Mutations in a minibinder against the methyltransferase UbiE

The target was the ubiquinone/menaquinone biosynthesis C-methyltransferase UbiE from Pseudomonadota.

Target sequence: MDKTTHFGFKTVNEDDKAGRVAEVFHSVAKKYDVMNDLMSGGLHRIWKHFTLSTAGVRPGMKVLDIAGGTGDLARGWKKRVGKTGEVWLTDINSSMLTVGRDRLLDEGMILPVAIADAEKLPFPDSHFDLVSVAFGLRNMTHKDQALKEMCRVLKPGGKLLVLEFSKVWTPLKPVYDLYSFKALPLMGKLVARDADSYQYLAESIRMHPDQDTLKDMMLEAGFGKVDYHNLSAGVVALHKGYKL

Starting minibinder sequence: MKKKLMLITIEIETSNGERHLMELFDVEDLKIEKDEDGDSVIIRNEDFSLTYDAENVKSIEIIEDSEVD

Co-folded model of the target and the binder:
């Protein structure tokens, strides 16, 4: 019996095993939860809650969650838009997207999913009221193109929420650098057996634009107004861009 | 009554001339709505509704369809 083929945008060799597929996807989700907890010191849930609470999402809105991973934000959006609203969960990584879809299904939540490259979003112009991307923008090759696409798919009056690691308040930087370049890779080696992935994450955070640079990039992409909130002394920033 | 669900591939051209391709699952309704201001392609199910200007839709292919209770 192969139950996974009806849930998936991904075709899996049904003869090889439904049970193995479920265990692999569950394992990948646990690794990402552990990684998020390690990277954030457990605070990512608070940052996501702040994002959900301050977004102004109302019933009936259409929301796109880009690089949605395990579905945490999409779950929150779906609860807020209700049955009359629309929430798309998208990611370029099909394994993560399947895990997120399965998690939401286990909670009784069905929503459309798509494998999507944020630099080439396959959605109509001016379709969404809100676009969100949490902890994904730093990994995109052409952030400027992705931001332009996010602006394109937003309705006039819509907004983009970017939740991402950013520039830490200068007095805390030495402690944060020690944690991110020493402690985090060590824990990644011990817990997930993958110090190199955690080292890359620390480096990608440093290469990501700071708060004001990202604000300027969003303005260049076509947003008419951009504000941001520093969270945890700038460890994370929530940028809100408005398409006027 | 049984519902027909489609797996489709859609290729669109954006306002800057780029082509985007997407697979859409569980499509219940695919239609062209004609209007004096321009035709639209509507793709929907109970969870979403996408409306494209028909001039921007370069191809649609139904890859498979099935019936569900």
């Amino acid at each position: 019996m192969d139950k996974t083929t009806h849930f998936g945008f991904k075709t899996v060799n049904e003869d090889d095993k439904a049970g193995r597929v479920a265990e692999v996807f569950h394992s990948v989700a646990k690794k990402y939860d552990v990684m998020n907890d390690l990277m954030s010191g457990g605070l990512h849930r608070i940052w996501k809650h702040f994002t959900l609470s301050t977004a102004g999402v109302r019933p009936g809105m259409k929301v796109l969650d880009i690089a949605g991973g395990t579905g945490d934000l999409a779950r929150g959006w779906k609860k807020r838009v209700g049955k009359t609203g629309e929430v798309w969960l998208t990611d370029i990584n099909s394994s993560m997207l399947t895990v997120g879809r399965d998690r939401l299904l286990d909670e009784g939540m069905i929503l459309p999913v798509a494998i999507a490259d944020a630099e080439k979003l396959p959605f109509p112009d001016s379709h969404f009221d809100l676009v969100s991307v949490a902890f994904g923008l730093r990994n995109m090759t052409h952030k400027d193109q992705a931001l332009k696409e996010m602006c394109r798919v937003l309705k006039p009056g819509g907004k983009l929420l970017v939740l991402e690691f950013s520039k830490v308040w200068t007095p805390l930087k030495p402690v944060y650098d020690l944690y991110s370049f020493k402690a985090l890779p060590l824990m990644g080696k011990l817990v997930a057996r993958d110090a190199d992935s955690y080292q890359y994450l620390a480096e990608s955070i440093r290469m990501h634009p700071d708060q004001d640079t990202l604000k300027d990039m969003m303005l260049e992409a076509g947003f008419g107004k951009v504000d941001y909130h520093n969270l945890s002394a700038g460890v994370v920033a929530l940028h809100k861009g408005y398409k006027l | 009554m049984k519902k027909k669900l489609m797996l489709i591939t859609i290729e669109i051209e954006t306002s800057n001339g780029e082509r985007h391709l997407m697979e859409l699952f569980d499509v219940e309704d695919l239609k062209i709505e004609k209007d004096e201001d321009g035709d639209s392609v509507i793709i929907r199910n109970e969870d979403f509704s996408l409306t494209y200007d028909a001039e921007n839709v370069k191809s649609i292919e139904i890859i498979e369809d099935s019936e569900v209770d």

All structures and changes in binding described here were predicted by computation, and none was observed in an experiment.

Step 1. The mutation M22E replaced a methionine on the binder's second strand with glutamate. The starting design had no reliable placement on the target, so what M22 touched was unknown. The variant came out behind in the prediction, and the starting design remained the baseline. The variant could not be placed with confidence either, which left no contacts to explain the result.

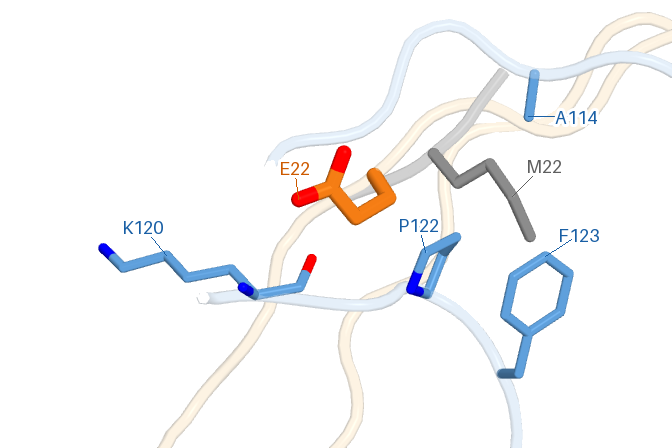
The binder's M22E with target residues A114, K120, P122 and F123, showing the old side chain in gray, the new one in orange and the target's residues in blue. These views use one predicted model apiece and draw its polar contacts as dashes; the text counts only contacts that most of the models share.

Step 2. L24I on the binder's second strand was combined with Y52Q on the fourth. Neither old residue had contacts that could be trusted. The pair was predicted to be harmful and was dropped. The binding mode stayed uncertain. Losing an aromatic ring is a larger chemical change than exchanging leucine for its isomer, but this step did not separate the two.

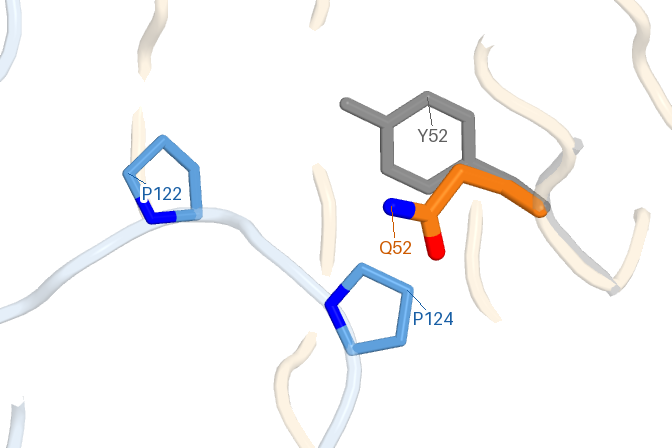
The binder's Y52Q near target residues P122 and P124, with the old binder superimposed on the new pose.

Step 3. F25S on the second strand and T51S on the fourth each shortened a binder side chain to serine, again at positions with no established target partners. Predicted affinity was essentially unchanged, and the baseline stood. The model still found no convincing arrangement of the two proteins, so the tie said little about what either position could offer at a formed interface.

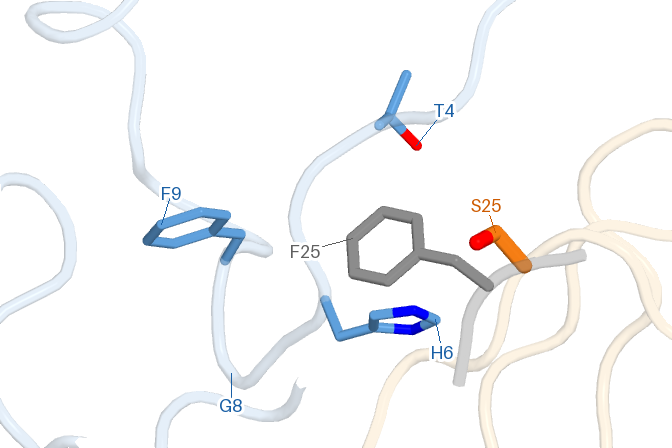
The binder's F25S with target residues T4, H6, G8 and F9.

Step 4. H20N exchanged a histidine on the binder's second strand, whose contacts were likewise undefined, for asparagine. Predicted affinity rose, and the variant became the baseline. The binder now had a credible pose, in which N20 hydrogen-bonded to the backbone of target K120 and L121 and rested against K120 and P122. A compact amide can both donate and accept hydrogen bonds, which probably suited the backbone of this target loop better than the bulkier ring did.

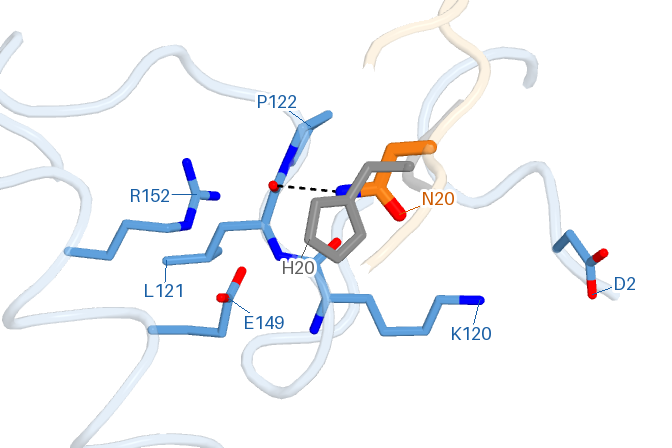
The binder's H20N with target residues including K120, L121, P122, E149 and R152.

Step 5. L21K put a lysine at the next position along the binder's strand, where the leucine had made no consistent contact with the target. The mutation was predicted to be helpful and was kept. K21 only grazed target P122, while the neighbouring binder residue M22 gained packing against target F123. The benefit may therefore have been indirect, through a better seating of the strand, since the lysine's own contact explained little.

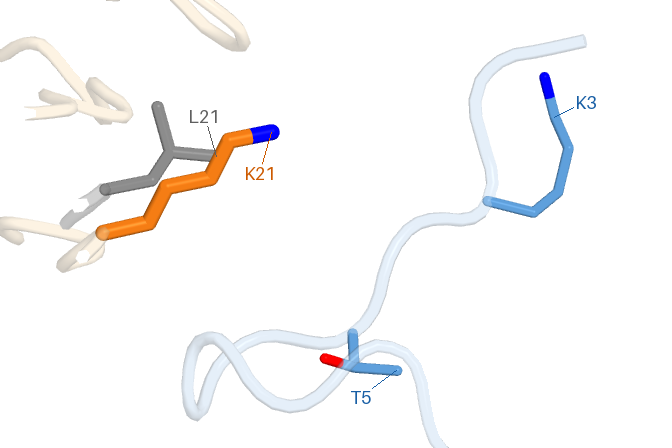
The binder's L21K with target residues K3 and T5.

Step 6. E23I placed a branched hydrophobic side chain on the binder's second strand, where the glutamate had lightly brushed target F7 and G8. The variant was inferior by the score and was set aside. In a shifted pose, I23 lay against target I115 and formed a main-chain hydrogen bond with it. Binder F25 left target F7 for V113 and I115, and binder N20 gained a hydrogen bond to target E149. These favourable-looking contacts did not explain the loss, although the rearrangement may have cost more than they returned.

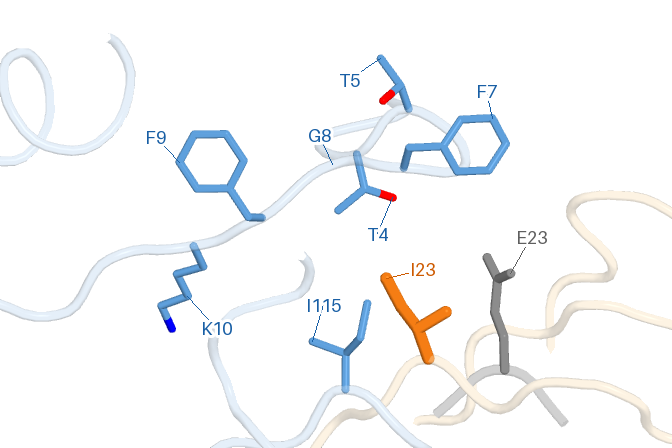
The binder's E23I with target residues including F7, G8, F9 and I115.

Step 7. Three binder mutations came together: M22S on the second strand, D47E in a loop and Y52F on the fourth strand. M22 had packed against target P122 and F123, and D47 had only skimmed target E86, I110 and P112. Y52 had lain on target F123 and P124 while hydrogen-bonding to the backbone of P122. The combination came out ahead in the prediction, and all three entered the baseline. E47 formed a salt bridge with target K78 and leaned on I110, plausibly because glutamate reaches farther than aspartate. S22 stayed against target P122 and hydrogen-bonded to the backbone of I115, while F52 kept the ring packing but lost the hydrogen bond. Binder N20 also gained a hydrogen bond to target E149, and binder L50 met target F123. No single mutation could be credited from this step.

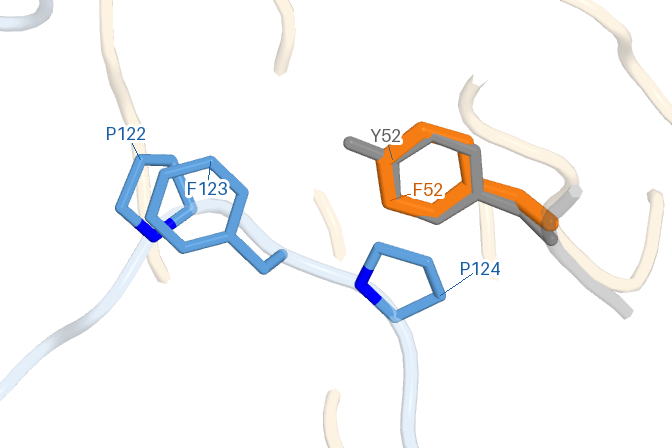
The binder's Y52F with target residues P122, F123 and P124.

Step 8. F52Y returned the hydroxyl to the binder ring that sat against target F123 and P124. This variant was superior by the score, so tyrosine was carried forward along with S22 and E47. The pose moved, and Y52 recovered its hydrogen bond to the backbone of target P122 while keeping its packing. The hydroxyl probably helped by fastening the ring to the target loop. This also suggested that the gain in step 7 had come from M22S, D47E or both, in spite of Y52F.

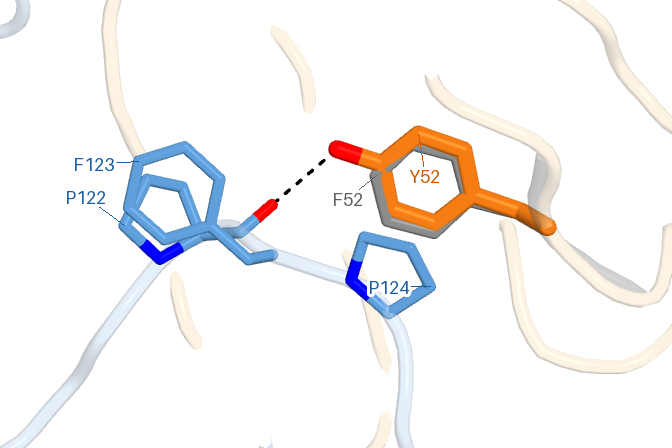
The binder's F52Y beside target residues P122, F123 and P124, with the old binder overlaid on the new pose.

Step 9. S40K added a positive charge to the binder's third strand, at a serine with no persistent target contact. It was predicted to be harmless but brought no gain, and it was not adopted. Although the pose shifted, K40 found no lasting partner either, consistent with a position outside the interface.

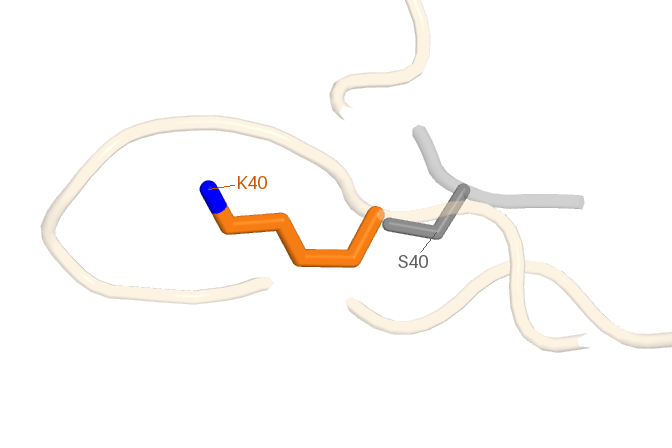
The binder's S40K, with no target residue near enough to be drawn.

Step 10. D53P on the binder's fourth strand was paired with S66R on the fifth. Neither old residue had engaged the target steadily. Predicted affinity rose, and both mutations joined the baseline. The pose changed, but P53 and R66 also lacked stable target contacts, so direct interactions did not account for the gain. Proline might have stiffened the backbone next to Y52, or the binder's reduced negative charge might have helped, but neither idea was tested alone.

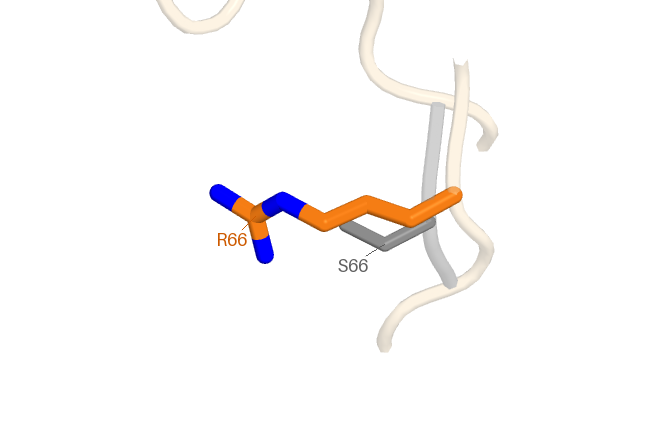
The binder's S66R, with no target residue within drawing range.

Step 11. D39L swapped an acidic residue for a hydrophobic one in a binder loop, where the aspartate had no regular contact with the target. The variant came out about level in the prediction, and D39 was retained. The leucine did not settle on the target either, which probably explained why so different a side chain mattered so little.

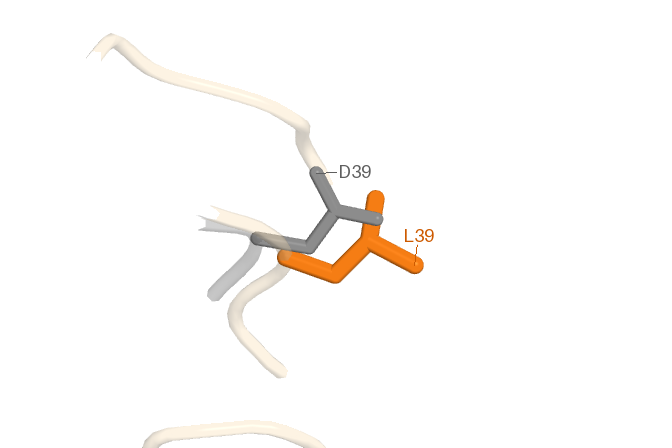
The binder's D39L, with no target residue close enough to appear.

Step 12. S15D and E47D altered two binder loops, and I60L altered the fifth strand. S15 had hydrogen-bonded to target D125, and E47 had paired with target K78 while lying against I110 and P112. I60 had no steady partner on the target. Predicted affinity fell sharply, and all three were discarded. D15 lost the bond to D125 and made only glancing contact with target R152. D47 lost the salt bridge and merely brushed target G85, E86, I110 and P112, while L60 stayed out of the interface. Aspartate was probably repelled by D125 at position 15 and too short to reach K78 from position 47, though each mutation's share of the loss was unknown.

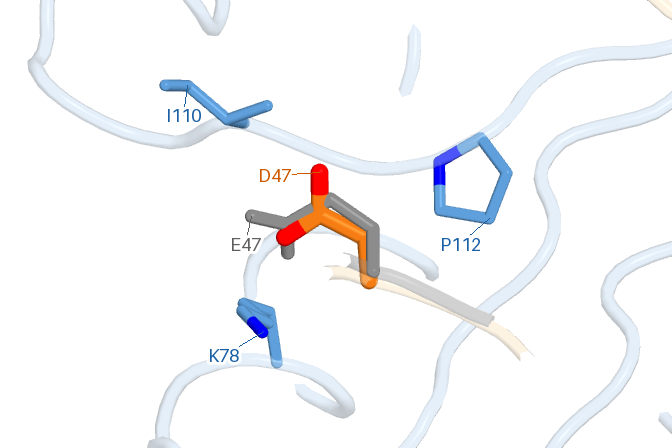
The binder's E47D with target residues K78, I110 and P112.

Step 13. L50R introduced an arginine on the binder's fourth strand, where the leucine had nestled among target W88, F123, P124 and H127. The variant came out far behind in the prediction, and the baseline kept L50. The binder could no longer be placed reliably on the target. The likely reason was that this largely aromatic, nonpolar patch could not accommodate a long side chain whose charge needed water or an acidic partner.

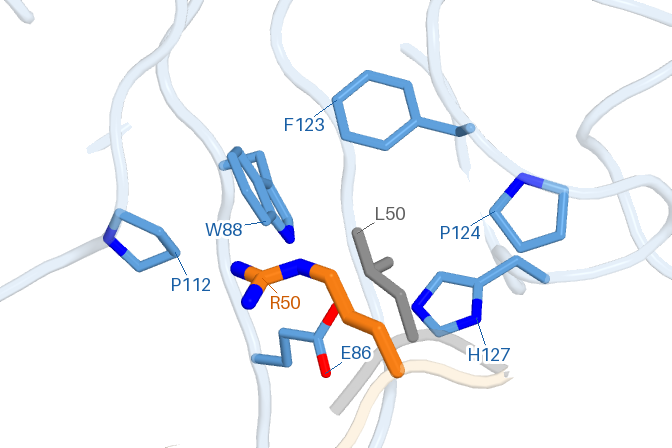
The binder's L50R with target residues E86, W88, P112, F123, P124 and H127, the variant being superimposed on the earlier design's pose.

Step 14. T14Q lengthened a polar side chain on the binder's first strand, where the threonine had rested against target R152. It was predicted to be very harmful and was rejected. Q14 made hydrogen bonds to target E149 and the backbone of L121, but the packing on R152 disappeared, as did the bond from binder S15 to target D125. The larger residue may have disturbed the adjoining binder loop and competed with binder N20, which already used the same hydrogen-bond partners.

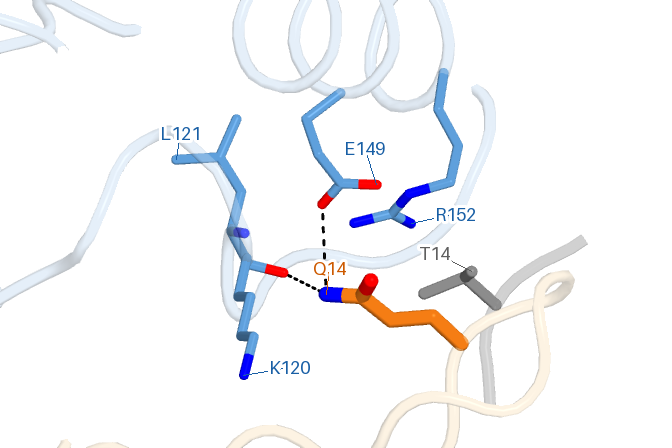
The binder's T14Q with target residues K120, L121, E149 and R152.

Step 15. L50Q put a neutral amide in place of the binder leucine that contacted target W88, F123, P124 and H127. The variant was far inferior by the score and was not kept. Q50 still touched F123, P124 and H127 but no longer packed against W88. Taken with L50R, this suggested that avoiding a charge was not enough, and that the patch needed a hydrophobic side chain.

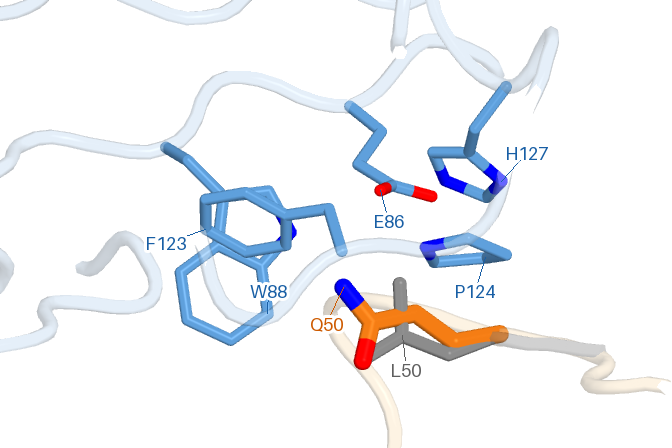
The binder's L50Q with target residues E86, W88, F123, P124 and H127.

Step 16. T14Y, N20W and S22F placed aromatic rings on the binder's first and second strands. T14 had lain against target R152, and S22 against target P122. N20 had touched target K120 and hydrogen-bonded to E149 and the backbone of L121. Predicted affinity fell, and the baseline was unchanged. In an altered pose, Y14 packed against target K120 and R152 and bonded to the L121 backbone, W20 kept only the contact with K120, and F22 remained on P122. Binder E18 gained a salt bridge to target K120, but binder S15 lost its bond to target D125. The added bulk probably failed to repay the hydrogen bonds lost at positions 15 and 20, although the three mutations were not tested separately.

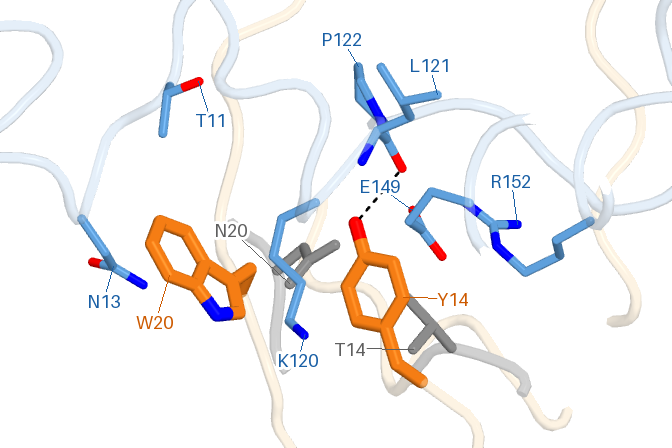
The binder's T14Y and N20W with target residues including K120, L121, P122, E149 and R152, the old binder being overlaid on the new pose.

The best design overall was the baseline set in step 10, which carried H20N, L21K, M22S, D47E, D53P and S66R. It came out far ahead of the starting design in the prediction, and its interface was modelled with confidence.

Final minibinder sequence: MKKKLMLITIEIETSNGERNKSELFDVEDLKIEKDEDGDSVIIRNEEFSLTYPAENVKSIEIIEDREVD

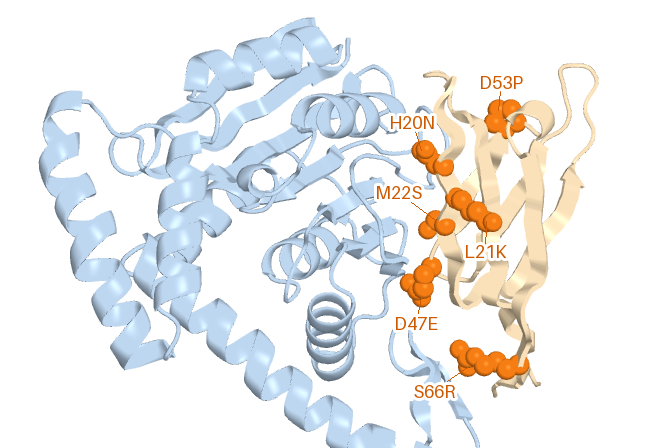
The whole final complex, with the target in pale blue, the binder in pale orange and the side chains that differ from the start as orange spheres.

Against this target, the predictions favoured a hydrophobic centre on the binder's fourth strand. Position 50 needed a nonpolar side chain, here leucine, against target W88, F123, P124 and H127. Position 52 did best with tyrosine, whose ring covered target F123 and P124 while its hydroxyl reached the backbone of P122. Around them, binder F48 packed against target E86, W88 and P112, and the backbone of binder S49 hydrogen-bonded to E86. Binder I12, L24 and F25 lay on target P122, W88 and F9, respectively, though none of these supporting positions was varied alone.

Beyond that centre, the predictions favoured polar side chains of matched length. Asparagine at binder position 20 bridged the target's L121 backbone and E149, threonine at 14 sat against target R152, and serine at 15 bonded to target D125. Glutamate at 47 reached target K78, and serine at 22 fitted against target P122, although the support for these residues at 15, 22 and 47 came from combined mutations. The changes to avoid were polar or charged residues at 50, larger side chains at 14 or 20, loss of the hydroxyl at 52, isoleucine at 23 and, probably, aspartate at 15 or 47. New contacts did not by themselves raise predicted affinity, and several variants that gained some while displacing existing ones came out behind.